A binder for this site had to cover a greasy surface with charges at its borders. The target, a phosphoesterase from the TACK group of archaea, offered leucines, a valine and aromatic rings alongside arginine and glutamate. Burying hydrocarbon generally pays, but burying a charge without a partner is costly. All structures and binding effects here are computational predictions, with no experimental measurement behind them.

Target sequence: MIGIISDTHDNKDAIMKIVEILNEMDIDLILHAGDHIAPFTVKWMSRFNAKVVGVAGNNDGEIKLLRKFYEDNGWRFEEFLAEIEYKGRRIALTHGTYPRVVEALYKSGLYDIVVYGHTHEVYIGRYNDTRVINPGEACGYLTGRRTIAVYDIDRDEVRIIDL

Starting binder: SKRKEELIKEIEEKIKIMGHSIRTAIDLLEEILEEAEDALNNTDDEEEREELKANIDELKAIIEFFKKKEERFYKEVKALLEELAQ

In silico complex, binder last:
Amino acid sequence: MIGIISDTHDNKDAIMKIVEILNEMDIDLILHAGDHIAPFTVKWMSRFNAKVVGVAGNNDGEIKLLRKFYEDNGWRFEEFLAEIEYKGRRIALTHGTYPRVVEALYKSGLYDIVVYGHTHEVYIGRYNDTRVINPGEACGYLTGRRTIAVYDIDRDEVRIIDL
Amino acid sequence: SKRKEELIKEIEEKIKIMGHSIRTAIDLLEEILEEAEDALNNTDDEEEREELKANIDELKAIIEFFKKKEERFYKEVKALLEELAQ
């Protein structure tokens, strides 16, 4: 299964709760859709058992240091777009600062799954054969709701977990 | 031979599906970029201008990513066809 998180915005309590939840599940890949914000938050994330692939969000200013901390953990970081292959499925991971970029990705036919963040709102949808997922905000600062997603790729089932 | 003919048909199908999808992504993103550049040319508000410039920079980077992907894709197709010719 895949863990999907976004918009952690320096919230240590949220990140530590996510670590507890996801480490108790059968998660072998975690996607972070951006807005970490401080690179040091990656040190808290280093407690994950699973590998992490992350992208920068619009509020991530220290890109070089974020990349370094991801790579120090054996993880992958991309500034704008990460393409991942997982169990024969093609995943696009982006922050979605410009929502029409997300639309272009899921309309292209290149991907089985498109994951984004930025809006701080949960979205689970489908365009043709492409699953589209926004896990909501982990931080809870904009909506008052702290959420992550867990995606069962074999069943095409998205589960939203309130922290 | 029949095996070569089967491989050529497989390559042609990959060209249709993948090439179309990569080109679709580029075309959609370039349309979005043109609209963003037009919006930038028609606003005097400094905060809106800075946001549009950042969006345009991101769009350009993602378009370049897909153009490189398109180039790599056709290089891979060419290499496969050359292997089959041997």

The 86-residue minibinder laid two helices across the site. In what follows, residues numbered 80 or above are the target's, and lower numbers are the binder's. Each variant was made from, and compared with, the best design so far, called the working design.

The first replacement was I to L at position 62, where the second helix rested on target F80 and V101. Predicted binding was stronger, and this became the working design. L62 kept V101 and exchanged F80 for L81, suggesting that leucine's branch, farther from the backbone, suited this spot.

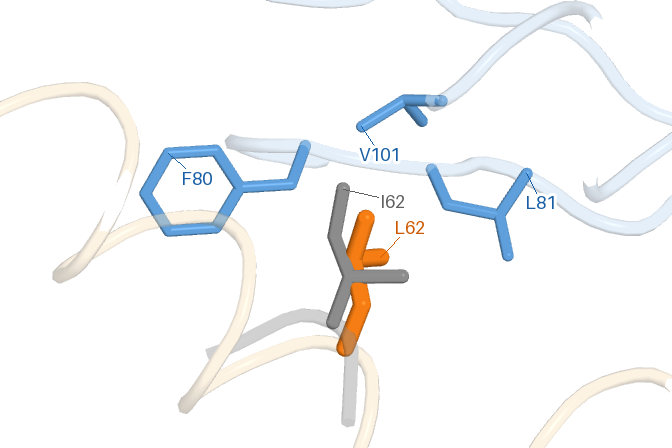
I to L at position 62 is shown with the old side chain gray, the new one orange, and target F80, L81 and V101 blue. In every panel, a dashed line is a polar contact in that particular model; the text follows the consensus of the predictions, so the two can differ.

On the same helix, N to Y at position 55 altered a residue lying against target Y98. The calculation favored it, and it was kept. Y55 packed on Y98 and made a backbone hydrogen bond to it, while E58 took up contact there as I32 and L59 let go. A ring probably offered the target tyrosine a broader surface.

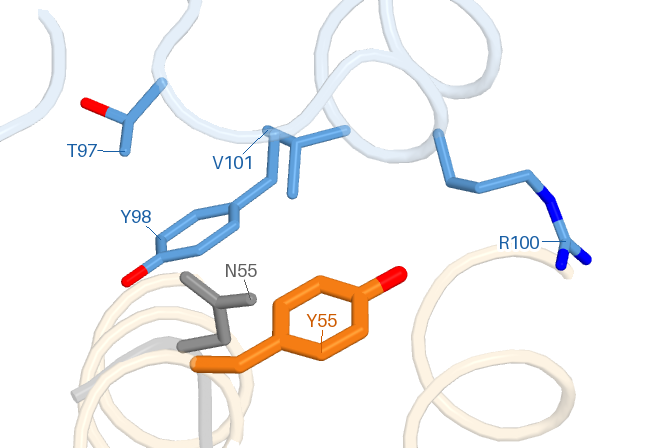
N to Y at position 55, with target T97, Y98, R100 and V101.

In the first helix, I to S at position 22 changed a residue that grazed target L110. This variant ranked lower. Serine grazed it too, so the contacts did not explain the decline.

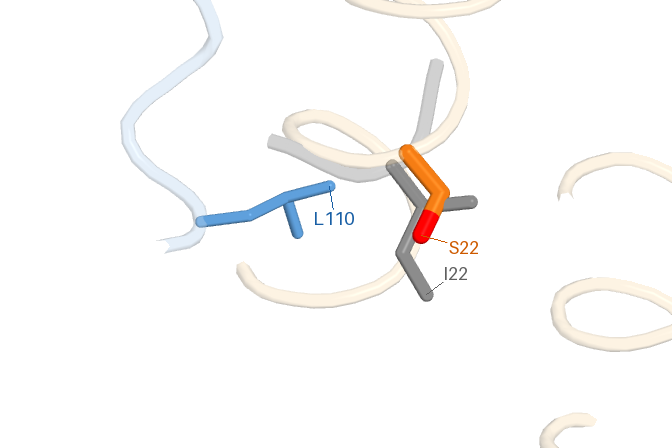
I to S at position 22, with target L110.

F to R at position 66 replaced a ring set among target L81, L105, L110 and Y111. Predicted binding was much weaker, and no reliable placement of the binder emerged. In this design, the ring was probably needed to cover that hydrophobic patch.

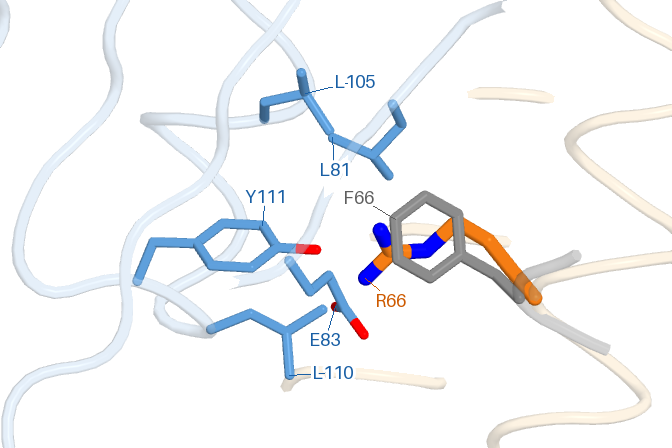
F to R at position 66, laid onto the earlier design's pose, with target L81, E83, L105, L110 and Y111.

A25, in the first helix, only brushed target S108 and L110. With A to L at position 25, the ranking was essentially unchanged, and the alanine stayed. Leucine reached A104, L105 and S108, but L29 lost A104, so gain and loss may have cancelled.

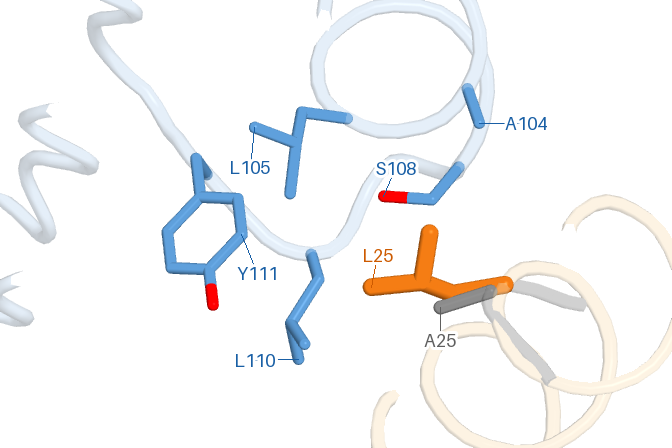
A to L at position 25, with target A104, L105, S108, L110 and Y111.

The same replacement in the second helix, A to L at position 54, enlarged a residue at the fringe of target Y98. The calculation was indifferent, and it was not kept. Leucine hardly reached Y98 either, apparently finding nothing to fill.

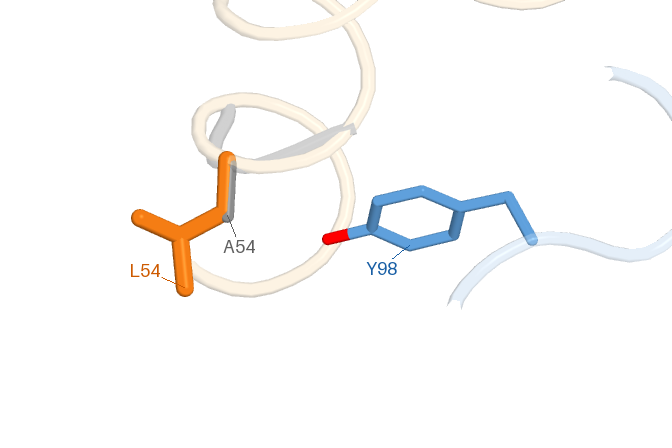
A to L at position 54, with target Y98.

I to D at position 32 put an acid where the first helix packed against target R100. It was predicted to impair binding severely. D32 formed a salt bridge with R100, but E35 lost its own, and the Y55 hydrogen bond disappeared. The aspartate probably just displaced an existing partner while giving up nonpolar cover for the arginine's long stem.

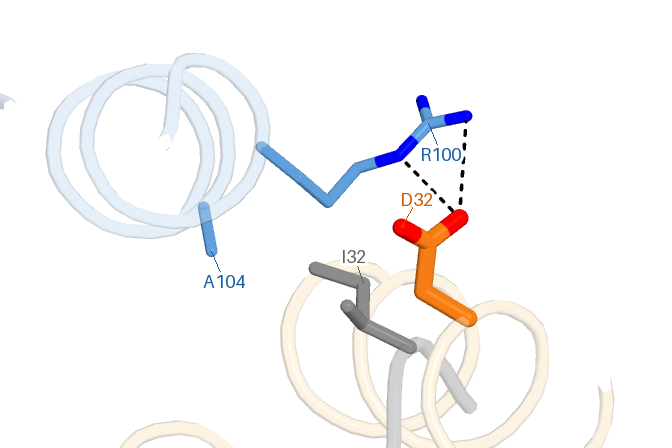
I to D at position 32, with target R100 and A104.

One variant combined K to A at position 9, M to I at 18, S to G at 21 and F to E at 65. K9 had no lasting target contact, M18 skimmed R90 and L110, S21 lay on G109 and L110, and F65 on L81 and E83. The set was strongly disfavored by the calculation. I18 and G21 made only glancing contacts around S108, and A9 and E65 held none. Trading a ring for an acid near E83 was a plausible cause, though no single replacement could be blamed.

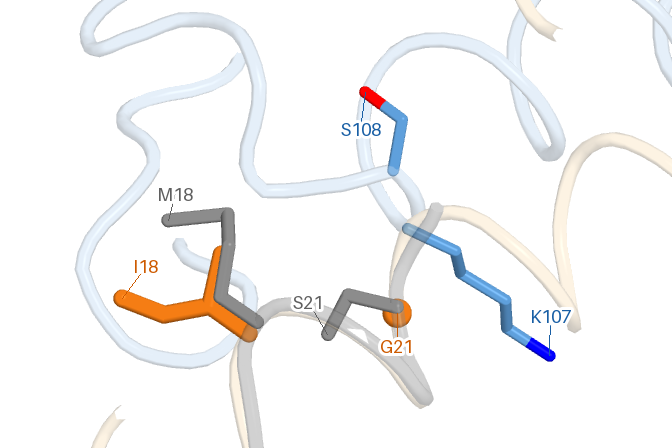
S to G at position 21 and M to I at 18, with the old binder laid onto the new pose, beside target K107 and S108.

L to A at position 29 shortened a first-helix side chain resting on target A104. Predicted binding weakened. Alanine made no lasting contact, and L62 lost both L81 and V101, so the leucine may have helped seat the two helices.

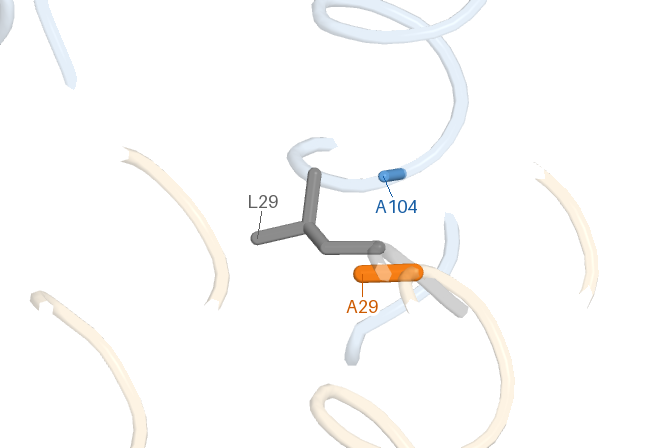
L to A at position 29, with target A104.

Next came S to G at position 21, A to L at 25, A to S at 54 and F to M at 66. S21 had lain on target G109 and L110, the alanines had made marginal contacts, and F66 had covered the patch around L105. The variant ranked about level and was set aside. G21, S54 and M66 touched the target only lightly, while L25 packed on A104, L105 and S108. Leucine may have made up for the missing ring, although four simultaneous replacements left that uncertain.

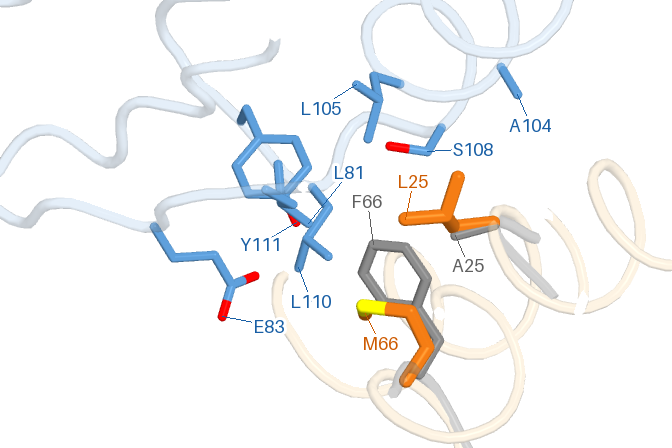
F to M at position 66 and A to L at 25, with target L81, E83, A104, L105, S108, L110 and Y111.

Another variant joined M to V at position 18, E to D at 35, A to P at 54 and F to W at 66. M18 and A54 had been peripheral, whereas E35 paired with target R100 and F66 sat on the hydrophobic patch. It ranked far lower, with no dependable model of the complex. Proline could have disrupted the helix, aspartate fallen short of R100, or tryptophan crowded the patch.

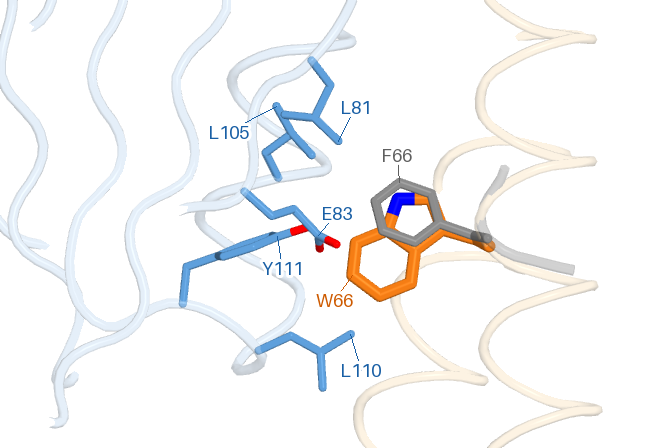
F to W at position 66, with target L81, E83, L105, L110 and Y111.

I to V at position 22 trimmed one carbon from the residue grazing target L110. The calculation disfavored it. Valine actually packed more closely on L110, so, as with serine, the contacts offered no explanation.

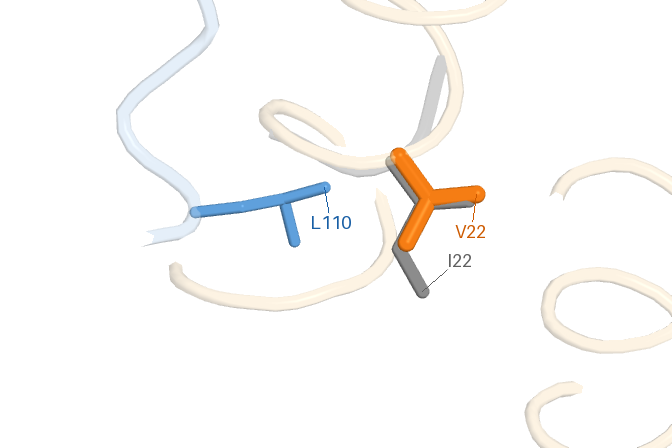
I to V at position 22, with target L110.

I to S at position 22, A to L at 25, F to R at 66 and V to S at 77 were then made together. I22 and A25 had skimmed target L110, F66 had covered the patch, and V77 had no lasting target contact. The combination was predicted to improve binding, and all four entered the working design. L25 packed on A104, L105, S108 and Y111, while R66 lay along L110 and formed a salt bridge with E83, despite the like charge of R90 nearby. The serines added no contacts.

Singly, three of these replacements had been neutral or harmful in the calculation. Leucine probably took over part of the ring's covering job from the other helix, freeing position 66 to pair with E83, though the serines' share was not isolated.

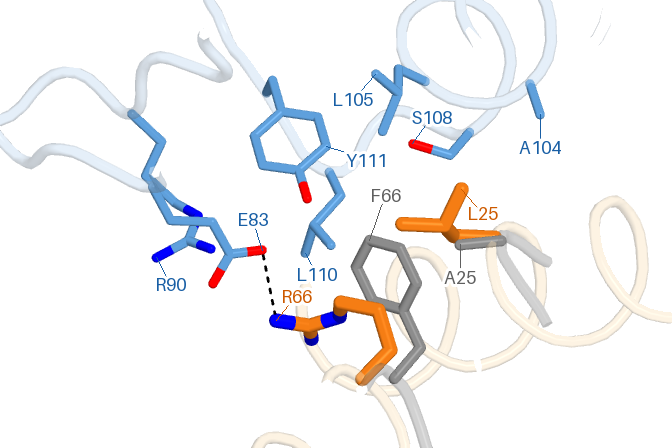
F to R at position 66 and A to L at 25, with target E83, R90, A104, L105, S108, L110 and Y111.

From there, S to N at position 22, L to N at 25, L to K at 28 and Y to F at 55 were combined. S22 had grazed target L110, both leucines had packed on A104, with L25 extending to L105, S108 and Y111, and Y55 had held Y98. Predicted binding fell sharply, and the binder could not be placed with confidence. Making two packing leucines polar was a likely cause, but the effects could not be separated.

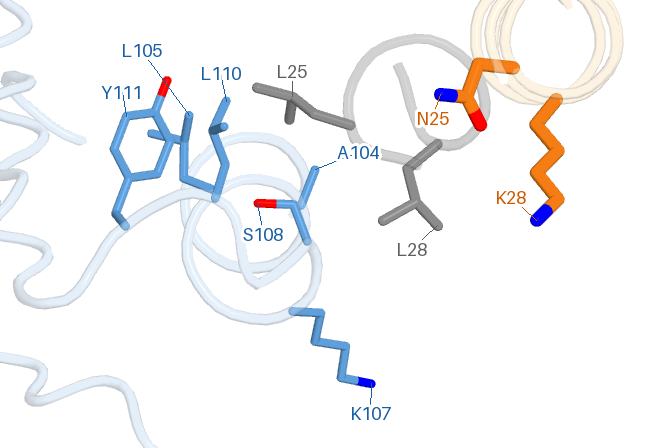
L to N at position 25 and L to K at 28, laid onto the earlier design's pose, with target A104, L105, K107, S108, L110 and Y111.

L to Y at position 62 changed the residue seated on target L81 and V101. This was heavily disfavored by the calculation. Tyrosine touched only F80, the Y55 hydrogen bond was lost, and R66 stopped packing on E83. The ring was probably too bulky for a space that accepted isoleucine or leucine.

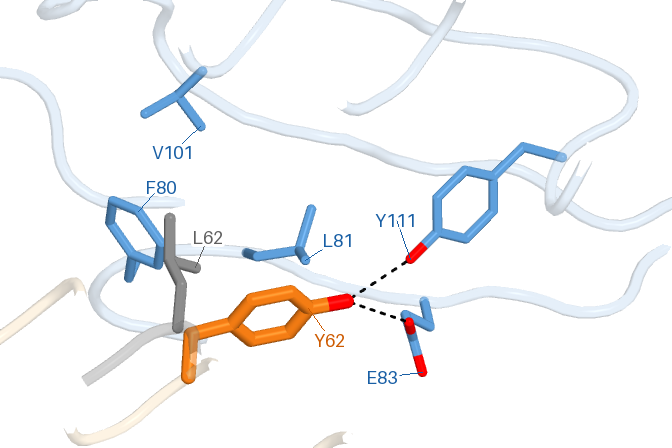
L to Y at position 62, with target F80, L81, E83, V101 and Y111.

L to F at position 25 altered the contact with target A104, L105, S108 and Y111. The variant ranked much lower. Phenylalanine exchanged Y111 for L110, while M18 lost R90, T24 lost S108, and S21 lost its hydrogen bond to the G109 backbone. The larger side chain may have levered the first helix out of position.

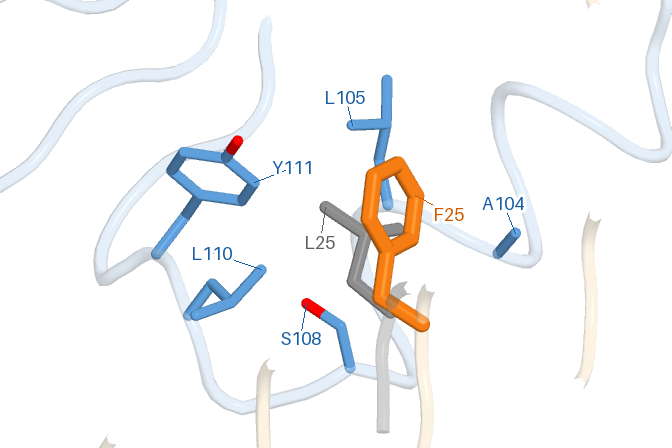
L to F at position 25, with target A104, L105, S108, L110 and Y111.

R to F at position 66 restored the original ring in place of the arginine paired with target E83. Predicted binding was weaker. F66 regained L81, L105 and Y111, but the salt bridge went, M18 and T24 lost contacts, and S21 moved its hydrogen bond from G109 to S108. With L25 present, the ring was perhaps redundant and the charge pair more useful.

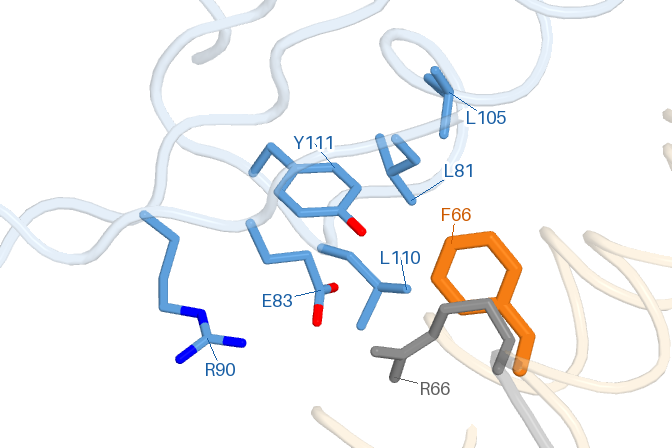
R to F at position 66, with target L81, E83, R90, L105, L110 and Y111.

The best design overall therefore carried S22, L25, Y55, L62, R66 and S77. It ranked far higher than the start, with a confidently predicted interface.

Final binder: SKRKEELIKEIEEKIKIMGHSSRTLIDLLEEILEEAEDALNNTDDEEEREELKAYIDELKALIEFRKKKEERFYKESKALLEELAQ

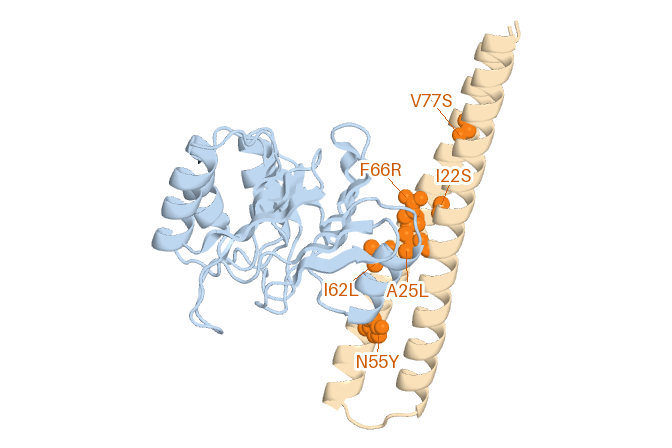
The final complex, with the target pale blue, the binder pale orange, and side chains that differ from the start as orange spheres.

For this target, the predictions favored leucine at binder position 62, on L81 and V101, and tyrosine at 55, against Y98. They favored hydrophobic cover for L105 and Y111, from either F66 or L25, and preferred arginine at 66, paired with E83, only in the design that also carried L25, S22 and S77. Around this core, the best model kept I32 and E35 on R100, F65 on L81 and E83, L28 on A104, and S21 bonded to the G109 backbone. The predictions argued against aromatic rings at 25 and 62, aspartate at 32, alanine at 29, shrinking I22 on its own, and removing F66 with nothing else to cover its patch.